The target was a DUF4154 domain-containing protein from Roseateles.

Target sequence: MRGSRAAVRGRAGWRWRAGCTILLGLLSGQPAMAQSASPEALKAEVVYRLLMFVTWPADRELAGRPLQLCTLGEGRMDSALQSLAGRPIRHLTVDVRPQARADQLAGCHLLYLPTPQPALRPVLADLPVLVVSDVAVMLEQGAMINLQIEDGRIVFDVDLDAARRVGLAISTKLLRLARYVRHQTTSP

Starting minibinder sequence: FGGLTLEEGIARFYKAIDEDPVKNYDEAIELADFMRIAYKRRGVSKEQLLYEQMKMELDFLEKLAQAD

Modelled complex:
């Protein structure tokens, strides 16, 4: 299969110069920006797939209700995460709440947390909210899943104990991909 | 995996995850590693390398999540 060469020939196929010359000029002005996804866009696609491996308590996955992804604003990934709005996840639909306030976190299924937020720690302590970060130190600062891109690979670290304490279940299929999983092997 | 071209590796990777991503889990991981090395040898840009590797891994995650 020579798909990469076919893609190159596909660029040439657009020599359709009928009536749309102005539009072609606009498209030509941006071809380099469309050739690759940004790291933030790729990480957002990973976050979406993470939702497929997590089970919330049954009363949080009711038909007709959204799966609520929350961001705090000012994060590097906030715009990329907004692109997930409207995507299907099991029998639910993703909704994105930007600039979530502390009193709104009880409604979240996932919170993107790129920096330490000590004021939010007591709010989140008993909420079945999956806390996700892409900043390595955050696994020690409240994140339950930390994702990184290293050498073109997705690398996950998981605090399974933290997720279980708030009633979240994480599929073993995801845990097999994890670089590091924090869990108690001798208890309960 | 000696002797595979990049294109053959891609085809085998997608066949493996399409048929049974749980059963073929280890093969899929090995093929993804092989293809990462093959892309680097081809000399693609860092941005293209990241995109191509991530695309395969995202597709694997999705197939794995959908598997019973």

Every structure and outcome here reflects a computed view of the interface, and none was measured.

## Variant 1: A65->K

Our calculations indicated that A65->K strongly disfavored complex formation. In the starting design, A65 sat on binder helix 3, against target M52 and F53. With lysine, the binder could not be placed reliably, so no new contacts could be read. A long, charged side chain probably did not fit against this hydrophobic patch. The starting sequence remained the working design.

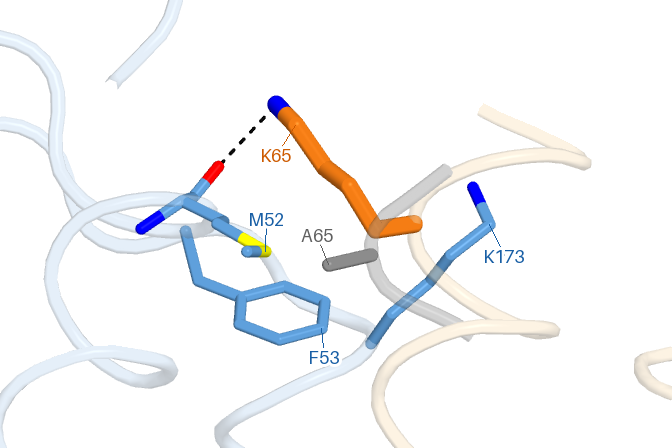
A65->K near target M52, F53 and K173, with the old side chain gray, the new one orange and target residues blue. The close-ups each come from a single predicted structure, whose polar contacts are dashed; some don't hold up in repeat predictions, and the text doesn't count them.

## Variant 2: A65->I

A65->I in the binder was predicted to weaken binding greatly. Again, no trustworthy pose replaced the one in which alanine met target M52 and F53. Since isoleucine is hydrophobic and also fared badly, excess bulk was a likelier shared cause than charge. Alanine was kept.

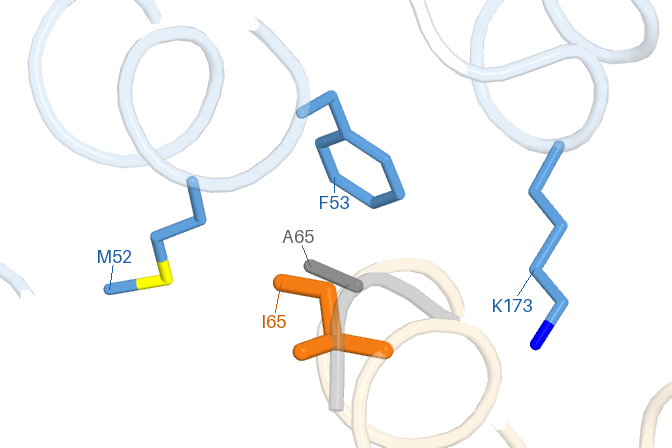
A65->I beside target M52, F53 and K173.

## Variant 3: Y25->A

The Y25->A variant was predicted to bind more tightly than the working design. On helix 2, the tyrosine had rested against target R176 and L177 and hydrogen-bonded to the R176 backbone, whereas alanine only grazed R176. The lost contacts did not explain the gain, though the large ring may have hindered the seating of the rest of the binder. Y25->A was carried forward.

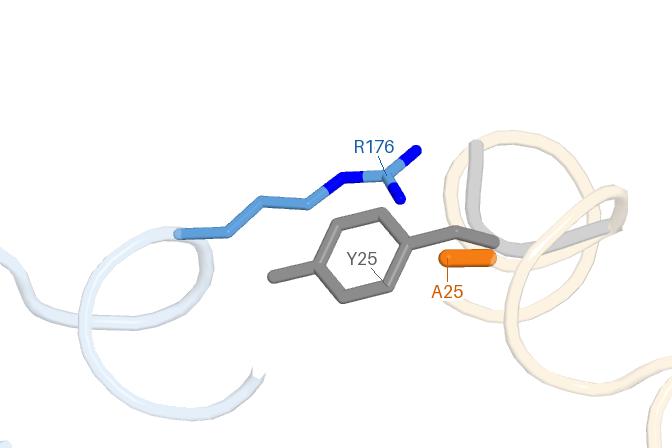
Y25->A near target R176, with the old binder laid onto the new pose.

## Variant 4: E57->L and E62->D

Our calculations indicated that E57->L and E62->D, both on helix 3, together favored complex formation. E57 had lain against target I154 and hydrogen-bonded to its backbone. Leucine gave up that bond and made only glancing contact with target V46, I154 and L177. At position 62, the shorter aspartate kept the salt bridge to target R49 but lost the packing on target M52.

The pose shifted, bringing binder L49 against target G152 and binder L50 against target R153, while binder M54 exchanged target I149 for V46. Removing a charge from hydrophobic surroundings at position 57 may have helped, but neither replacement was tested alone. Both entered the working design.

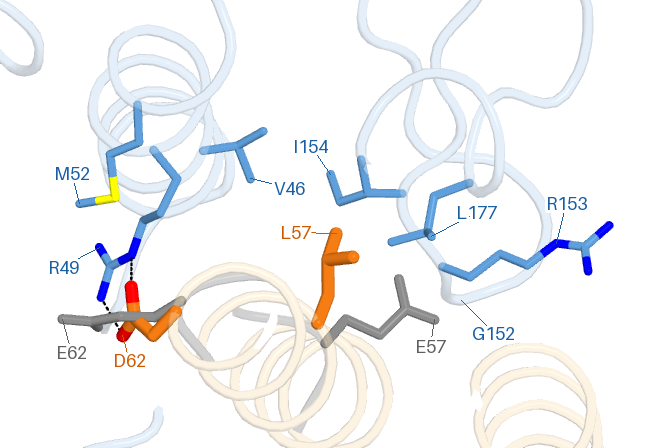
E57->L and E62->D among target V46, R49, M52, I154 and L177.

## Variant 5: F60->V

F60->V in the binder left predicted binding about as it was. Both side chains reached target L177 from helix 3, and a change of pose brought binder I29 against L177 too. The aromatic ring seemed unnecessary for covering this leucine. With no clear gain, F60 was retained.

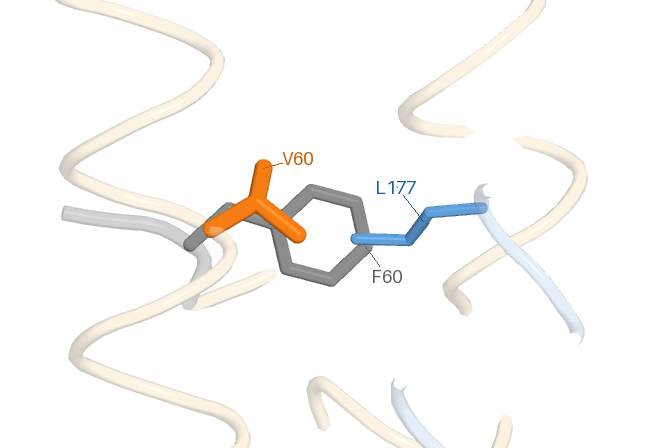
F60->V next to target L177.

## Variant 6: D68->K

The D68->K variant was expected to bind about as tightly as the working design. This last residue of the binder's terminal loop only brushed target K173 in either form, although the pose moved. The contact was probably too marginal for a charge reversal to matter. D68 stayed.

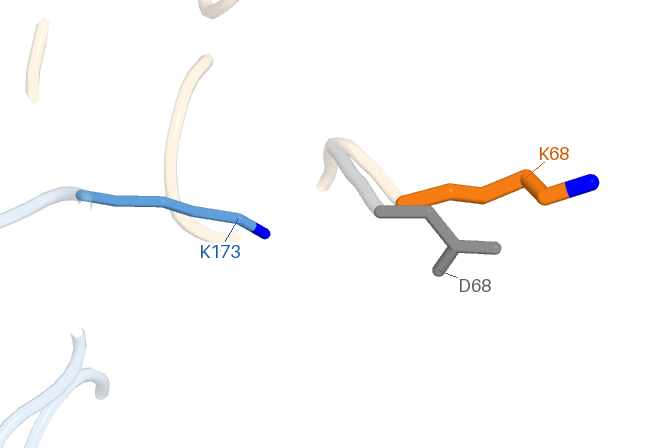
D68->K near target K173.

## Variant 7: E52->Y

Our calculations indicated that E52->Y was neutral toward complex formation. The glutamate on helix 3 had no persistent partner on the target. In a shifted pose, tyrosine lay against target L24, outside the main binding site. That peripheral contact apparently added little, and the replacement was not kept.

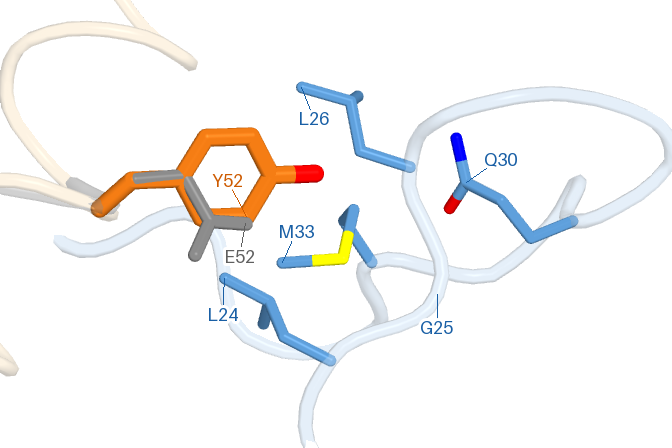
E52->Y with target L24, G25, L26, Q30 and M33, the old binder overlaid on the new pose.

## Variant 8: M54->I

M54->I on binder helix 3 made little difference to predicted binding. Methionine had touched target L42, V46 and I154. As the pose adjusted, isoleucine held on to L42 and I154 and lost V46, suggesting that a shorter, branched side chain was adequate for this hydrophobic surface. The working design was unchanged.

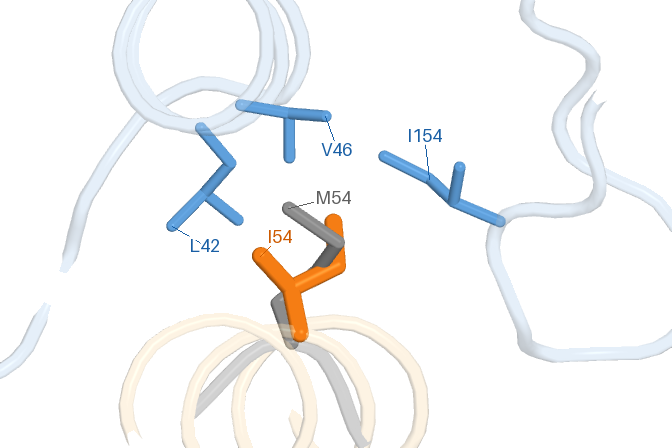
M54->I with target L42, V46 and I154, the old binder superposed on the new pose.

## Variant 9: Q48->E

The Q48->E variant had about the same predicted affinity as the working design. The pose moved, but neither glutamine nor glutamate at this helix 3 position made lasting contact with the target, which probably explained the indifference to the added charge. Q48 was retained.

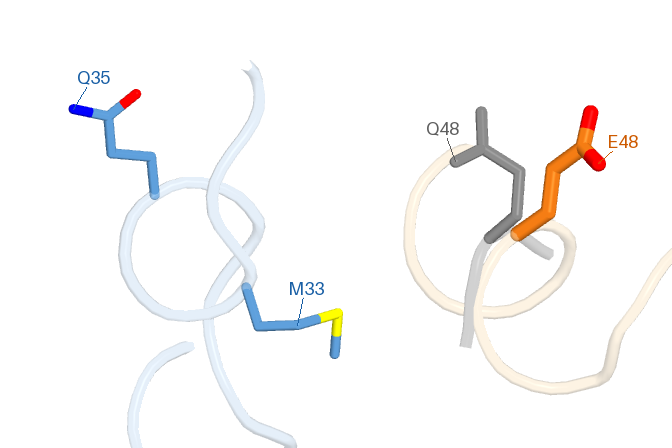
Q48->E shown with target M33 and Q35.

## Variant 10: L57->M

Our calculations indicated that L57->M neither favored nor disfavored complex formation. Leucine had only skimmed target V46, I154 and L177, whereas methionine settled against target I154 and F156 in an altered pose. The fuller packing brought no clear advantage, and either hydrophobic side chain appeared acceptable. L57 stayed.

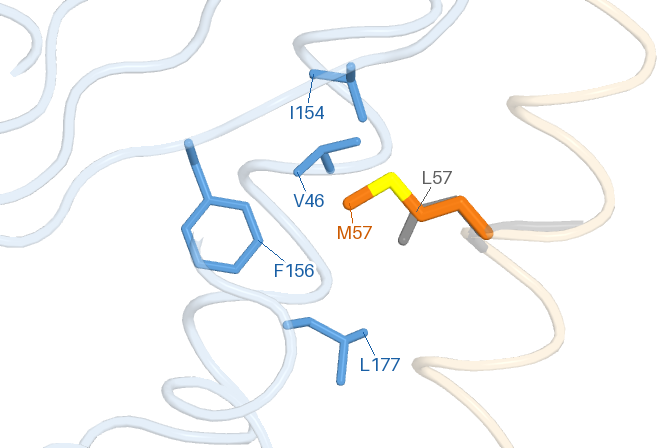
L57->M among target V46, I154, F156 and L177.

## Variant 11: R36->K and L57->Q

R36->K with L57->Q in the binder was predicted to weaken binding. On helix 2, lysine preserved the arginine's salt bridge and packing with target D151. It lost the hydrogen bond to the D151 backbone and the packing on target R153, while remaining near that residue's positive charge. Glutamine replaced leucine's light contacts with packing on target R153 and I154 and a hydrogen bond to the I154 backbone.

As the pose shifted, binder I29 met target L177, and binder L50 left target R153 for P39 and G152. Binder M54 and L64 lost their packing on target V46 and K173, respectively. The cost could have come from losing arginine's broad hydrogen-bonding group, from returning a polar side chain to position 57, or from both. Neither replacement was kept.

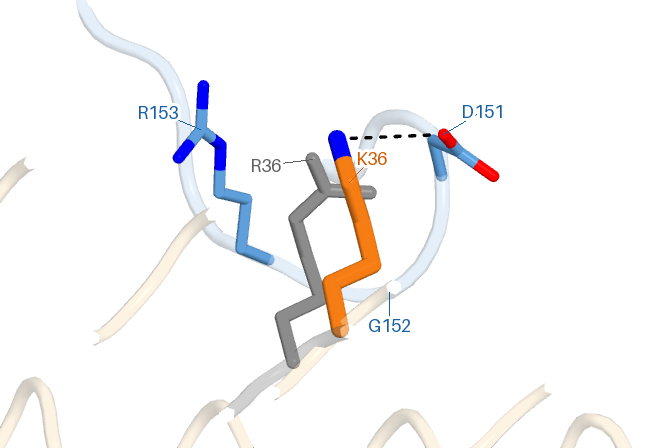
R36->K beside target D151, G152 and R153.

## Variant 12: A25->G and D62->K

The variant with A25->G and D62->K was predicted to bind less tightly than the working design. Glycine, like alanine, scarcely reached target R176. Lysine at position 62 lost the salt bridge to target R49 and put a positive charge near it. In the shifted pose, binder I29 touched target L177 and the backbone of binder L58 hydrogen-bonded to R49.

The charge reversal was a plausible cause, but glycine can also destabilize a helix, and the effects were not separated. Both replacements were dropped.

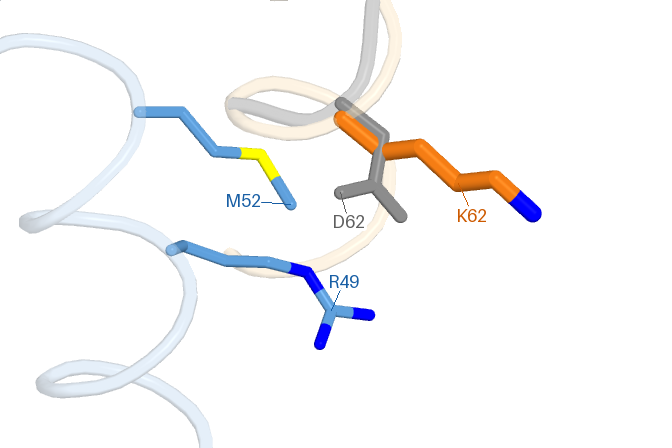
D62->K near target R49 and M52.

## Variant 13: D33->E

Our calculations indicated that D33->E had little effect on complex formation. Either acid formed a salt bridge from helix 2 to target R153, although the pose changed and binder R36 no longer packed against target D151. The extra length seemed tolerable with the charge pair intact. D33 was retained.

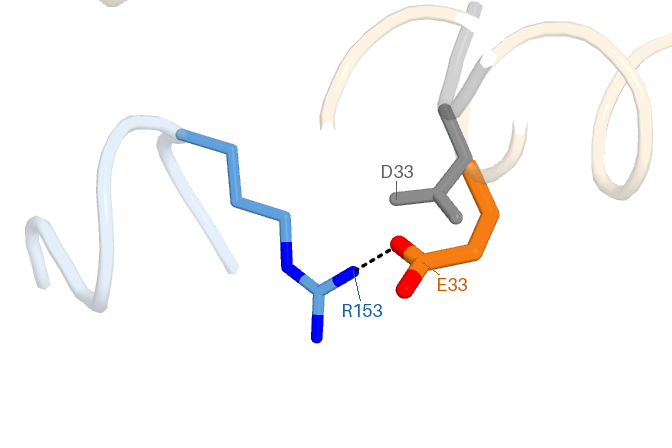
D33->E beside target R153.

## Variant 14: R42->Q

R42->Q on binder helix 2 left modelled binding essentially unchanged. Despite some movement of the pose, neither side chain engaged the target consistently, so there was apparently no interaction to lose. The working design kept R42.

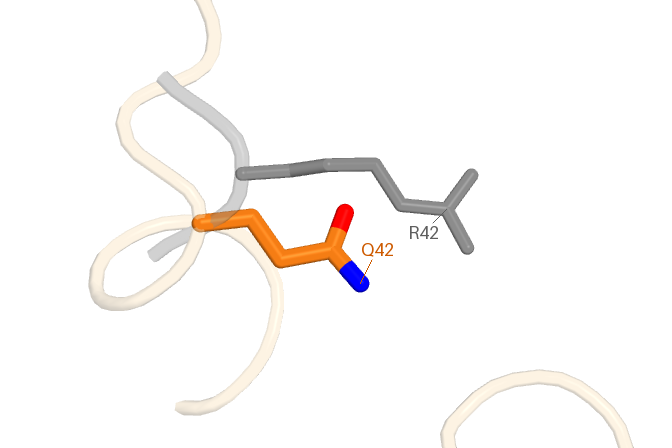
R42->Q, with no target residue close enough to be drawn.

## Variant 15: M54->T

The M54->T variant was predicted to bind more tightly than the working design. Threonine kept the contacts with target L42 and I154 and lost the one with V46, while a shift in pose brought binder L50 against target P39. Isoleucine had kept the same partners without a gain, so shortening or branching alone could not explain the result. Threonine's still smaller size or its hydroxyl may have let the helix settle differently. M54->T was carried forward.

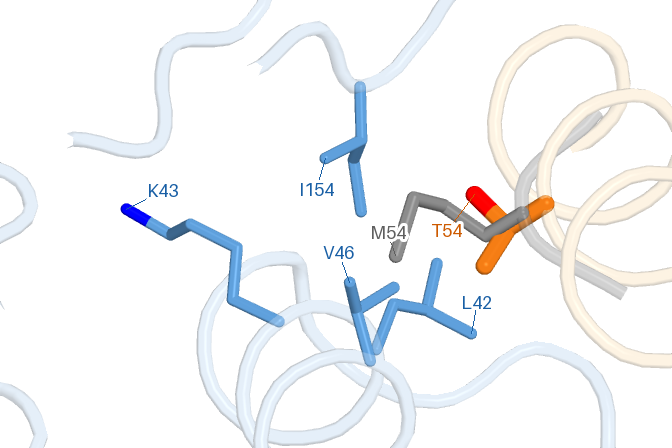
M54->T among target L42, K43, V46 and I154.

## The resulting design and the target's preferences

The best design overall was variant 15, which combined Y25->A, M54->T, E57->L and E62->D. Its predicted binding ranked far above that of the starting design, and its interface was modelled with confidence.

Final sequence: FGGLTLEEGIARFYKAIDEDPVKNADEAIELADFMRIAYKRRGVSKEQLLYEQTKMLLDFLDKLAQAD

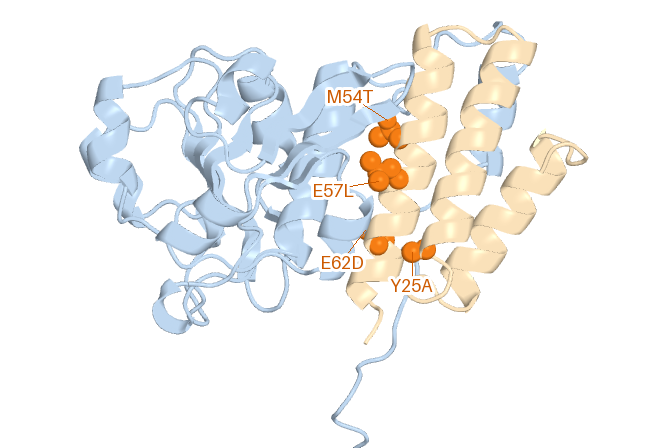
The final complex, with the target pale blue, the binder pale orange and side chains that differ from the start as orange spheres.

The predictions favored a largely hydrophobic face on binder helix 3. L50 covered target P39, L42, I149 and R153, and L58 lay against target E45, V46 and R49. Binder L61 and L64 shared target F53 and L177. These leucines were never replaced, so their importance was inferred from contacts alone. Among the varied positions, the predictions favored threonine at 54 and alanine at 65, and accepted leucine or methionine at 57 and phenylalanine or valine at 60.

Around that face, the favored design paired opposite charges: binder D26 with target R176, binder D33 with target R153, binder R36 and K40 with target D151, and binder D62 with target R49. Glutamate served about as well at 33, and the replacements at peripheral binder positions 42, 48, 52 and 68 made little difference.

The predictions argued most strongly against a larger side chain at binder position 65, and preferred alanine to tyrosine at 25. They also disfavored lysine at 36 with glutamine at 57, and glycine at 25 with lysine at 62, though these were assessed only as pairs.